Fitting an antibody to the cysteine loop of CopZ

How does an antibody grip a surface made largely of small and polar side chains? That is the problem posed by this site on CopZ, a copper chaperone from Staphylococcus aureus. Two cysteines and a histidine lie where a loop meets a helix, among glycines and serines, with few large hydrophobic groups to bury.

The target sequence: MSQEILNVEGMSCGHCKSAVESALNNIDGVTSADVNLENGQVSVQYDDSKVAVSQMKDAIEDQGYDVV

The starting antibody variable domains: VH: QVQLVESGGGVVRPGRSLRLSCAASGFTLSDYDMNWVRQAPGKGLEWVAYISDDGSTTYYRDSVKGRFTISRDDSKNTLYLQMNSLRTEDTAVYYCARYVYSYDTERRQLVSEAVWGLGTTVTVSS VL: DIVMTQSPLSLSVTPGEPASISCRSSQSLLLPDGLNNLDWYLQKPGHSPQLLIYLASRRLSGVPDRFSGSGSGTEYTLKISRVEAEDVGVYYCMQEYLYRYTFGQGTKLEIK

Here is the predicted structure of the unmutated complex.
Amino acid sequence: MSQEILNVEGMSCGHCKSAVESALNNIDGVTSADVNLENGQVSVQYDDSKVAVSQMKDAIEDQGYDVV
Amino acid sequence: QVQLVESGGGVVRPGRSLRLSCAASGFTLSDYDMNWVRQAPGKGLEWVAYISDDGSTTYYRDSVKGRFTISRDDSKNTLYLQMNSLRTEDTAVYYCARYVYSYDTERRQLVSEAVWGLGTTVTVSS
Amino acid sequence: DIVMTQSPLSLSVTPGEPASISCRSSQSLLLPDGLNNLDWYLQKPGHSPQLLIYLASRRLSGVPDRFSGSGSGTEYTLKISRVEAEDVGVYYCMQEYLYRYTFGQGTKLEIK
């Protein structure tokens, strides 16, 4: 199991957090996602044989937030 | 069914302490960020404190910072508010609240799953 | 801090008539995903607050369809198409920003 920390802009609220966490957790191979609104970081625990970091970035950006 | 029940309120003199409890049932507290909100007699709602689901992050309204401590004991499924150096201005009904959204796959949108407790009354008077 | 200003602060409505409550925020509540982060609560006499409308216009399950929310940016409105006796209480708008929450002052709805 691997961990990735993504820096994400534009998340300022609880619904933002819920949207991002839900989108990531729906990816097969992601076991957990945790958003910190204060520093804009998203911590993802995942199986790197099933999911690539680019899929995580795409999922976050599909919710309207920019991965930097 | 999802429910939040506060307890520990009472009447105390200024400068004293109280500890409020919020027992959660119908859901696992460790999955959620939690809040305390208060309402002075005849007044509006006022947010007090926030704690993250893992307990690592807390925030407080300025007027209680340094005096109040929000905490959680997930093994007891219970949220706490330790209130020290109480002032008459802290007199209020105190609610614990879950503010959260979840994705509803059938509706294909986020839905609110906000839950409020029943409230417990704190009276600080000389 | 984001300031939430409600108007009117009190209104009396004849049963069956419409009611409208406004909420203005000191900064835009429109988020990058296109949603407006504004909730409406009702606190009935003697009860804890209950959510009615979230994300400006979404009605919580079980809330009657006579309640509707609208608005964007800094201006939001809650409408009750036909006020009933059970609608009596205090209505609050609320926003959340970086783990901090701000409520409007409340609007007391009474039946006359």

Residues are numbered sequentially along each chain, not by an antibody convention. Every structure and outcome here comes from computation rather than measurement. Each step makes one or two replacements in the running best, which at first is the starting design.

What should light-chain E96M do to target engagement? It is predicted to weaken it. Glu96, in CDR-L3, rests against target Cys13 and hydrogen-bonds to the backbone of target Gly14. Methionine lacks the carboxylate for that bond, a plausible cause, although the variant cannot be placed reliably on the target.

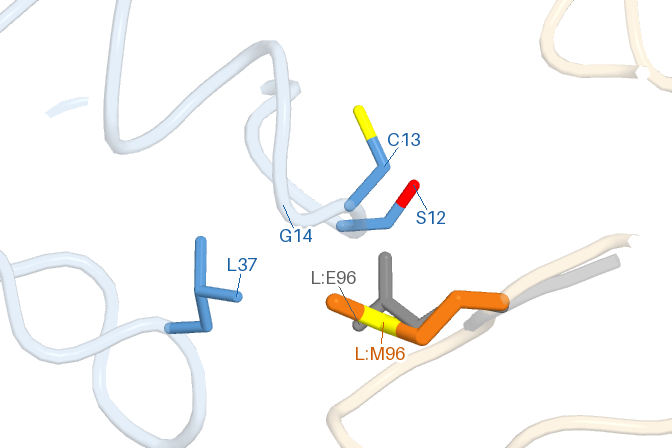
Light-chain E96M, with the old side chain gray, the new one orange, and target Ser12, Cys13, Gly14 and Leu37 blue. The close-ups each come from a single predicted structure, whose polar contacts are dashed; the text follows the consensus of the predictions, so the two can differ.

Does heavy-chain Y59G/light-chain Y99F hurt binding? No, it is predicted to be essentially neutral, and the starting design stays. Heavy-chain Tyr59 hydrogen-bonds to target Glu38, and light-chain Tyr99 to the backbone of target Leu37. Both hydroxyls are removed, so these bonds may be dispensable, but the variant's structure is too uncertain to confirm it.

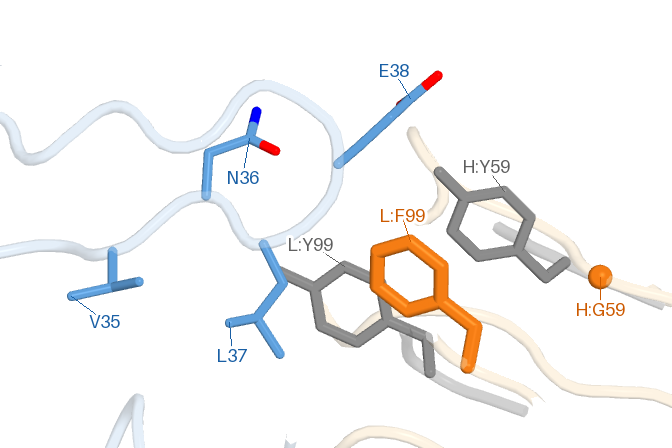
Heavy-chain Y59G/light-chain Y99F beside target Val35, Asn36, Leu37 and Glu38.

Does heavy-chain D54K help or hurt? It helps in the prediction and is carried forward. Asp54, in CDR-H2, holds a negative charge near target Asp34. The lysine only grazes that residue, so relief from repulsion is a likelier explanation than a new bond. The gain comes even though light-chain Asp33 loses its hold on target Tyr65.

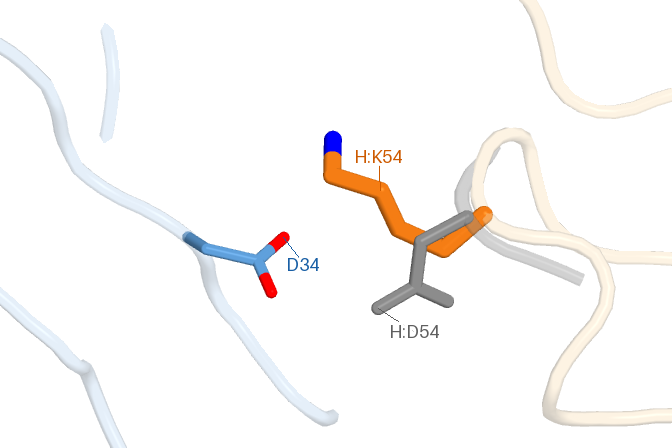
Heavy-chain D54K beside target Asp34.

Would you expect light-chain P32E/N37F to strengthen, weaken or preserve binding? It weakens it greatly, by this estimate. In CDR-L1, Pro32 lies against target Gly10 and Tyr65, and Asn37 against target Cys13. No dependable structure emerges for the variant. A negative charge may be unwelcome at position 32, or phenylalanine may crowd the cysteine, and the two effects cannot be separated.

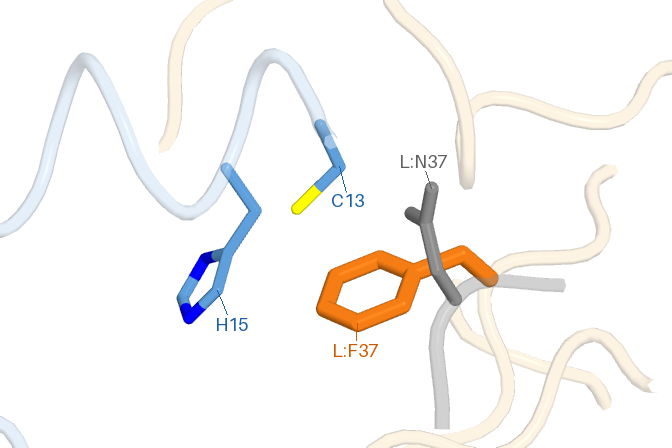
Light-chain N37F beside target Cys13 and His15.

Is light-chain D33N worth making for tighter binding? Yes, the prediction favors it, and it joins the running best. Asp33 hydrogen-bonds to target His15, whereas asparagine only brushes target Gln63 and Tyr65. The salt bridge from heavy-chain Asp33 to target Lys17 also goes, as does an unfavorable approach of heavy-chain Asp53 to target Asp34. The contacts offer no clear explanation, though a neutral amide may cost less to shield from water.

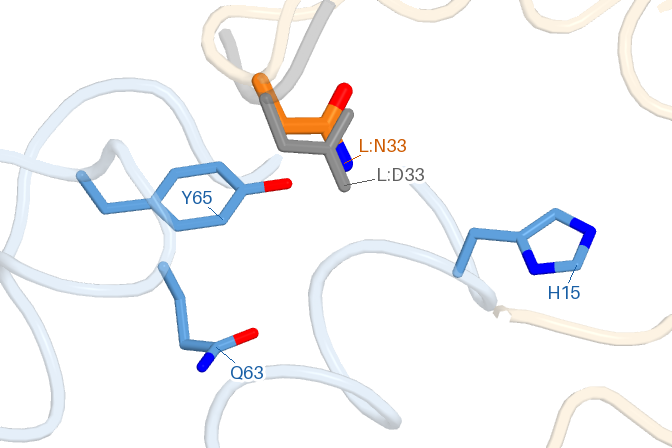
Light-chain D33N among target His15, Gln63 and Tyr65.

What is your verdict on heavy-chain S102G/R107K? It is computed to be beneficial, and both CDR-H3 replacements are kept. Position 102 skims target Ser18 before and after, while position 107 has no lasting contact in either form. Glycine might let the loop settle more comfortably, but neither replacement can be credited alone.

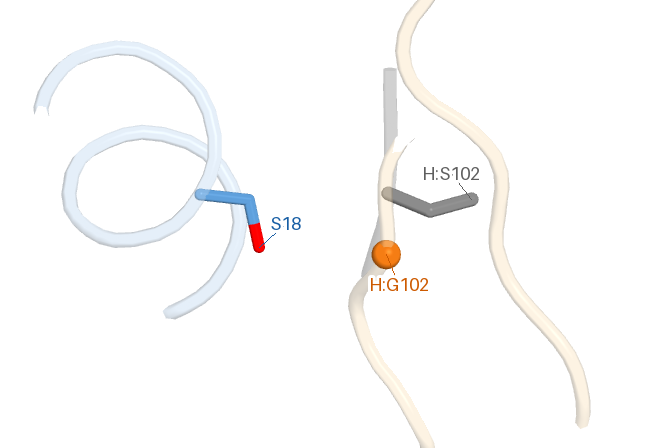
Heavy-chain S102G beside target Ser18.

How should light-chain L55Y affect engagement? Much weaker engagement is predicted. Leu55, in CDR-L2, sits against target His15. The longer tyrosine may not fit beside that ring, although without a trustworthy placement of the variant this remains a guess.

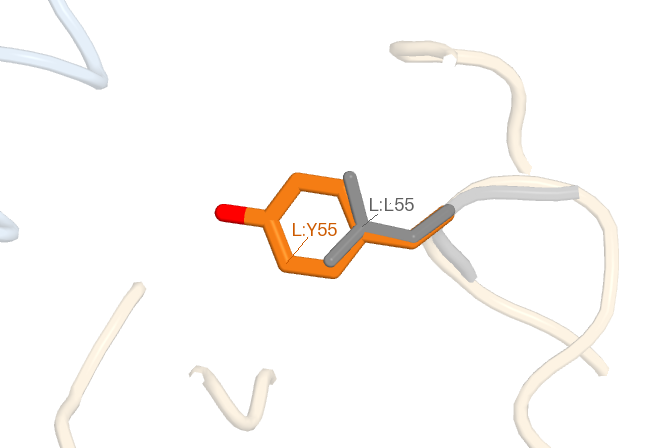
Light-chain L55Y, with the old binder laid onto the new pose.

Does heavy-chain G102S/light-chain Y97H harm binding? Yes, modelled binding suffers. The restored serine skims target Ser18 just as glycine does, while histidine keeps only a trace of the contact that Tyr97 makes with target Ser12. Heavy-chain Tyr103 gains a backbone hydrogen bond to target Ser18, but heavy-chain Tyr59 loses its bond to target Glu38, and light-chain Leu31 parts from target Cys16. Giving up the flexible glycine may be the cost, though this pair cannot settle the matter.

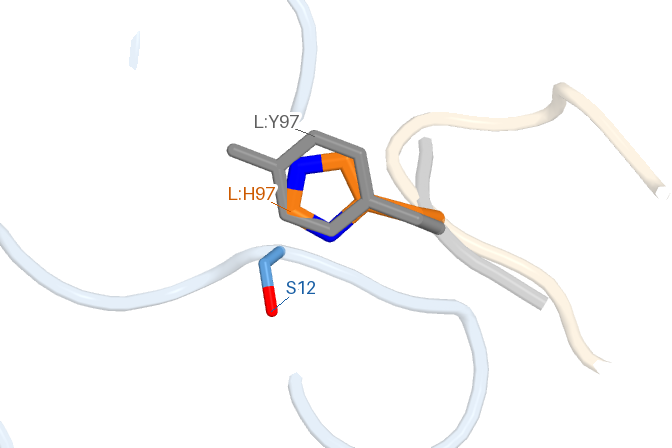
Light-chain Y97H beside target Ser12.

Is light-chain N37T a help or a hindrance? It is predicted to be a large hindrance. Asn37 by now only lightly touches target Cys13 and His15, yet with threonine that contact fades and the antibody shifts. Heavy-chain Tyr101 and Tyr103 leave target Gly14 and Ser22, and new salt bridges to target Lys17 apparently fail to compensate. Asn37 may help position the loops more than its faint contacts suggest.

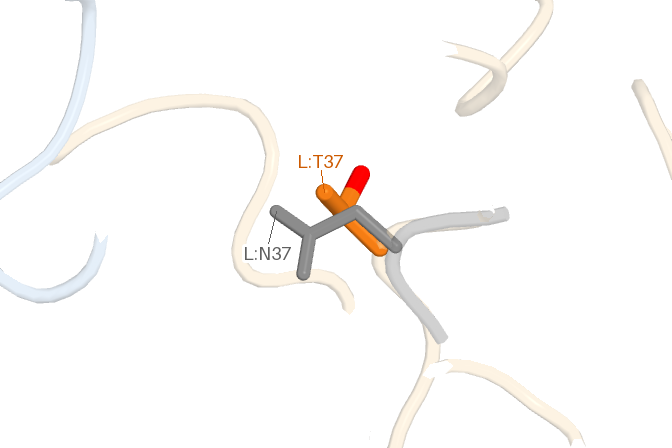
Light-chain N37T, with the old binder superimposed on the new pose.

Does light-chain N33I/E96M strengthen, weaken or preserve binding? It weakens it sharply, by this estimate. Position 33 trades target Tyr65 for Ala19 and Gln63. Met96 still meets target Cys13 but loses the hydrogen bond to the Gly14 backbone. Since E96M also fares worse alone, that bond looks important, though isoleucine may add to the damage.

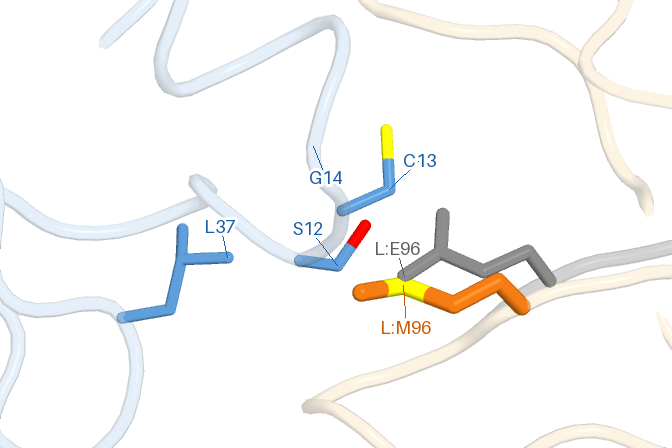
Light-chain E96M beside target Ser12, Cys13, Gly14 and Leu37.

Would light-chain Y97T be worth synthesizing for tighter binding? Probably not, since predicted binding is about the same, and it is not adopted. Tyr97 leans on target Ser12, which the smaller threonine hardly reaches, while heavy-chain Tyr59 gains contact with target Glu38. The aromatic ring at light-chain position 97 seems to be optional.

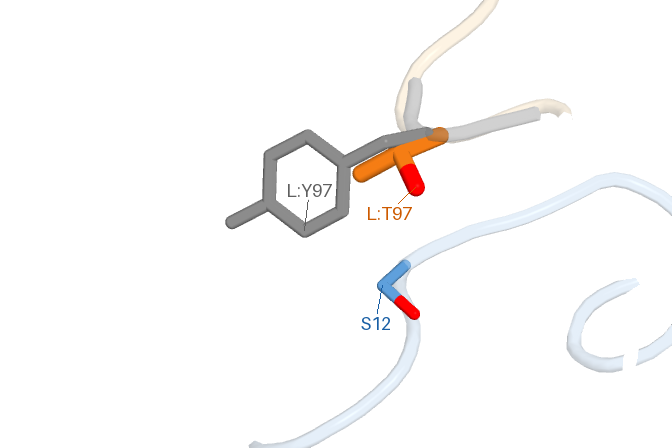
Light-chain Y97T beside target Ser12.

How would you judge heavy-chain G102S/light-chain N33D? It is computed to be detrimental. Both replacements restore starting residues. Ser102 loses touch with target Ser18, and light-chain Asp33 exchanges contact with target Tyr65 for a hydrogen bond to His15. Salt bridges form to target Lys17 and Asp34, while heavy-chain Tyr103 leaves target Ser22. The result agrees with the earlier steps at these positions, and shows that added ion pairs need not mean a better design.

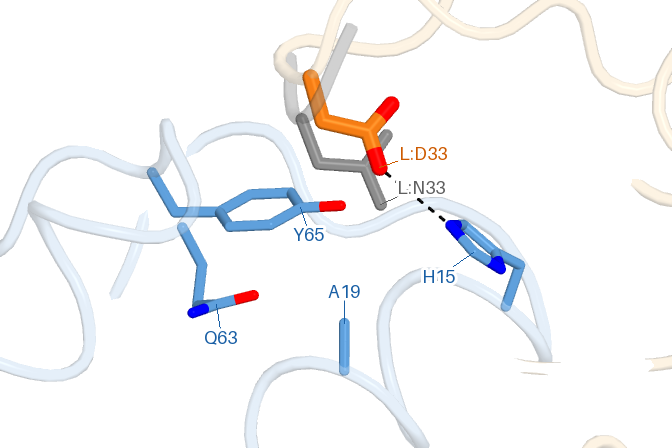
Light-chain N33D among target His15, Ala19, Gln63 and Tyr65.

What do you predict heavy-chain L110G/light-chain Y97H does to engagement? The modelled engagement is far weaker. Leu110, in CDR-H3, covers Ser18 and Ala19 on the target helix, whereas glycine offers only a backbone hydrogen bond to target Ser22. His97 again scarcely reaches target Ser12, and heavy-chain Asp33 and Asp53 pair with target Lys17. Because position 97 tolerates threonine, the missing leucine is the likelier cause, although histidine is never tested alone.

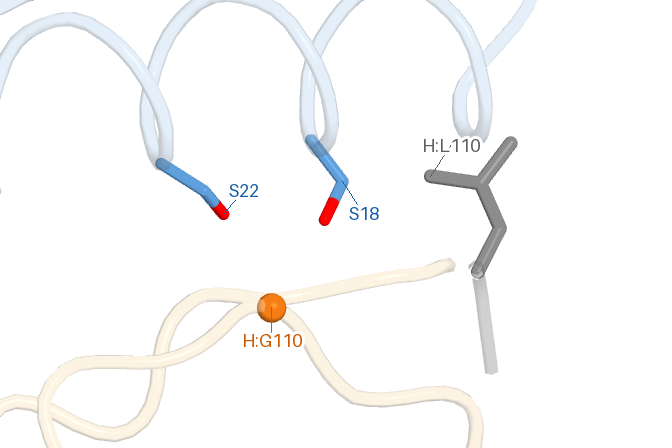
Heavy-chain L110G beside target Ser18 and Ser22, with the old binder laid onto the new pose.

Does heavy-chain Y103H/light-chain N37L hurt binding? Yes, and badly, according to the prediction. Tyr103 rests on target Ser22, while the histidine meets target Ala19, a helical turn away. Leucine at light-chain position 37 presses on target Cys13, which the asparagine only brushes. The antibody shifts, and heavy-chain Leu110 comes off target Ser18 and Ala19 as salt bridges to target Lys17 appear. Either replacement could be responsible, but the resemblance to N37T hints that the asparagine helps set how the antibody sits.

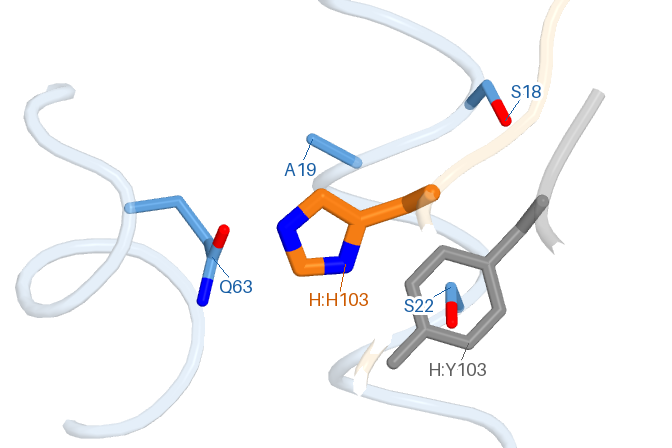
Heavy-chain Y103H among target Ser18, Ala19, Ser22 and Gln63.

Does heavy-chain E106S/light-chain P32K help or hurt? Neither, in the prediction, so the running best is unchanged. Heavy-chain position 106 makes no persistent contact with either side chain. Lys32 lies against target Gly10 and Tyr65 as the proline does, perhaps using the hydrocarbon part of its side chain. The proline ring itself therefore does not appear essential.

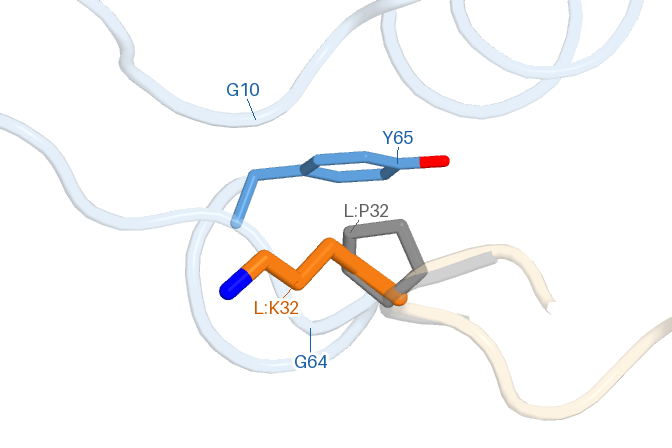
Light-chain P32K beside target Gly10, Gly64 and Tyr65.

Will heavy-chain V111I/light-chain L60I strengthen, weaken or preserve binding? It strengthens it slightly, by this estimate, and both replacements join the running best. Heavy-chain position 111 grazes target His15 before and after, and light-chain position 60 has no stable contact. These conservative changes may adjust packing within the antibody, but the contacts do not explain the small gain.

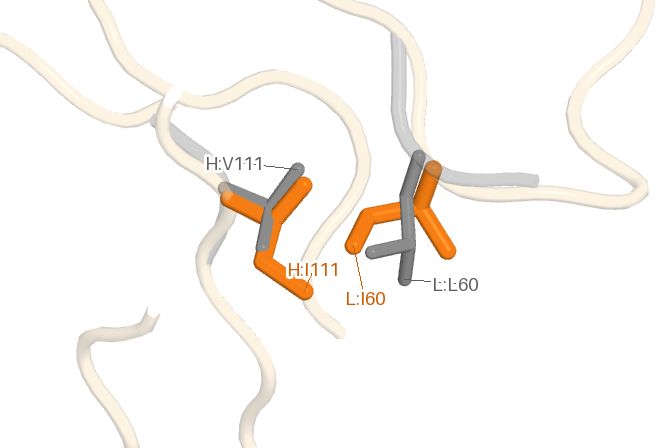
The sites of heavy-chain V111I/light-chain L60I.

Is heavy-chain L110S/light-chain P32W worth making if you want tighter binding? No, it is expected to bind worse. Serine gives up the leucine's cover of target Ser18 and Ala19 for a hydrogen bond to target Ser22. Tryptophan keeps target Gly10 and reaches Glu9, but lets go of Gly64 and Tyr65. The antibody moves, and light-chain Asn33 also leaves target Tyr65. As with glycine, a hydrogen bond at position 110 may be a poor exchange for hydrophobic contact, though the bulky tryptophan could share the blame.

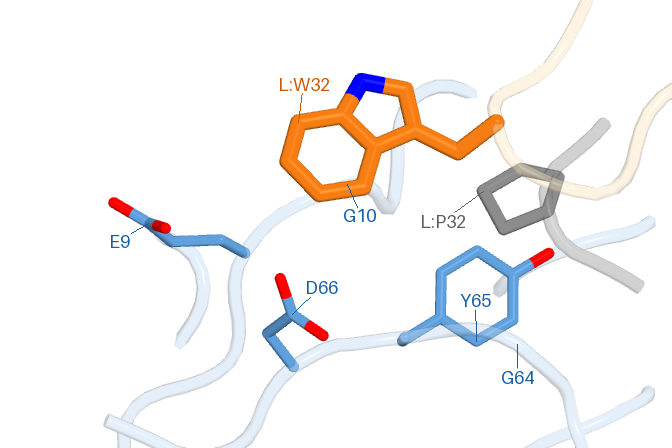
Light-chain P32W among target Glu9, Gly10, Gly64, Tyr65 and Asp66.

What is your verdict on heavy-chain Y99F? It is computed to be neutral and is not kept. This CDR-H3 residue has no lasting contact with the target as either tyrosine or phenylalanine, which probably explains why its hydroxyl matters little. Elsewhere, heavy-chain Leu110 gains contact with target His15, and light-chain Asn33 loses contact with target Tyr65.

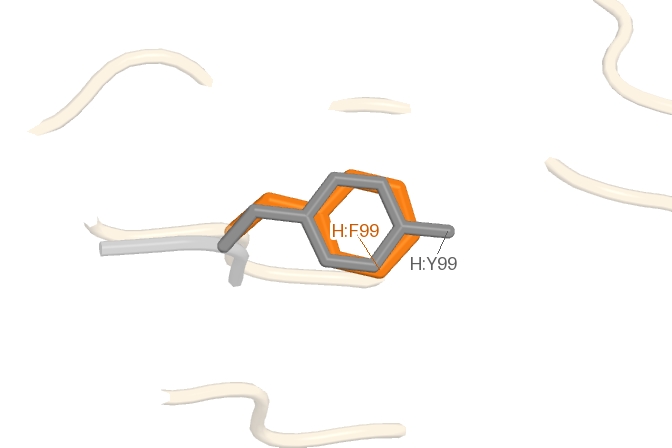
The site of heavy-chain Y99F.

The best design overall carries heavy-chain D54K/S102G/R107K/V111I and light-chain D33N/L60I. It is predicted to be far better than the starting design, and its interface is modelled with moderate confidence.

The final antibody variable domains: VH: QVQLVESGGGVVRPGRSLRLSCAASGFTLSDYDMNWVRQAPGKGLEWVAYISDKGSTTYYRDSVKGRFTISRDDSKNTLYLQMNSLRTEDTAVYYCARYVYGYDTEKRQLISEAVWGLGTTVTVSS VL: DIVMTQSPLSLSVTPGEPASISCRSSQSLLLPNGLNNLDWYLQKPGHSPQLLIYLASRRISGVPDRFSGSGSGTEYTLKISRVEAEDVGVYYCMQEYLYRYTFGQGTKLEIK

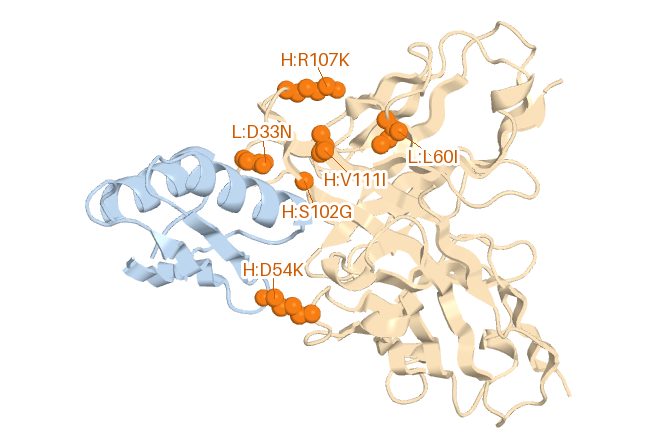
The whole final complex, with the target pale blue, the binder pale orange, and the side chains that differ from the start as orange spheres.

What, then, does this target want from a binder? The predictions favor a close fit around its cysteine loop, secured by hydrogen bonds to the backbone. Light-chain Glu96 rests on target Cys13 and bonds to target Gly14, light-chain Leu98 pairs backbone to backbone with target Ser12, and light-chain Leu31 covers both cysteines. Target His15 is met by heavy-chain Tyr101 and by light-chain Leu55, where leucine is strongly preferred to tyrosine. Asparagine is favored at light-chain position 37 despite its faint contacts, since every variant that replaces it fares far worse.

Along the target helix, the favored designs keep hydrophobic bulk in heavy-chain Leu110 over target Ser18 and Ala19 and in heavy-chain Tyr103 on target Ser22, with glycine at heavy-chain position 102, although the evidence for all three comes from paired replacements. The predictions also prefer a neutral amide to an acid at light-chain position 33, near target Gln63 and Tyr65, and lysine to aspartate at heavy-chain position 54. There is some latitude at light-chain positions 32 and 97, which accept lysine and threonine respectively.

The predictions argue against placing an acid at heavy-chain position 54 beside target Asp34, giving up the carboxylate that bonds to target Gly14, or trading hydrophobic cover of the helix for small or polar residues. Nor do they reward salt bridges to target Lys17 for their own sake, since these repeatedly appear in variants that are modelled to bind worse.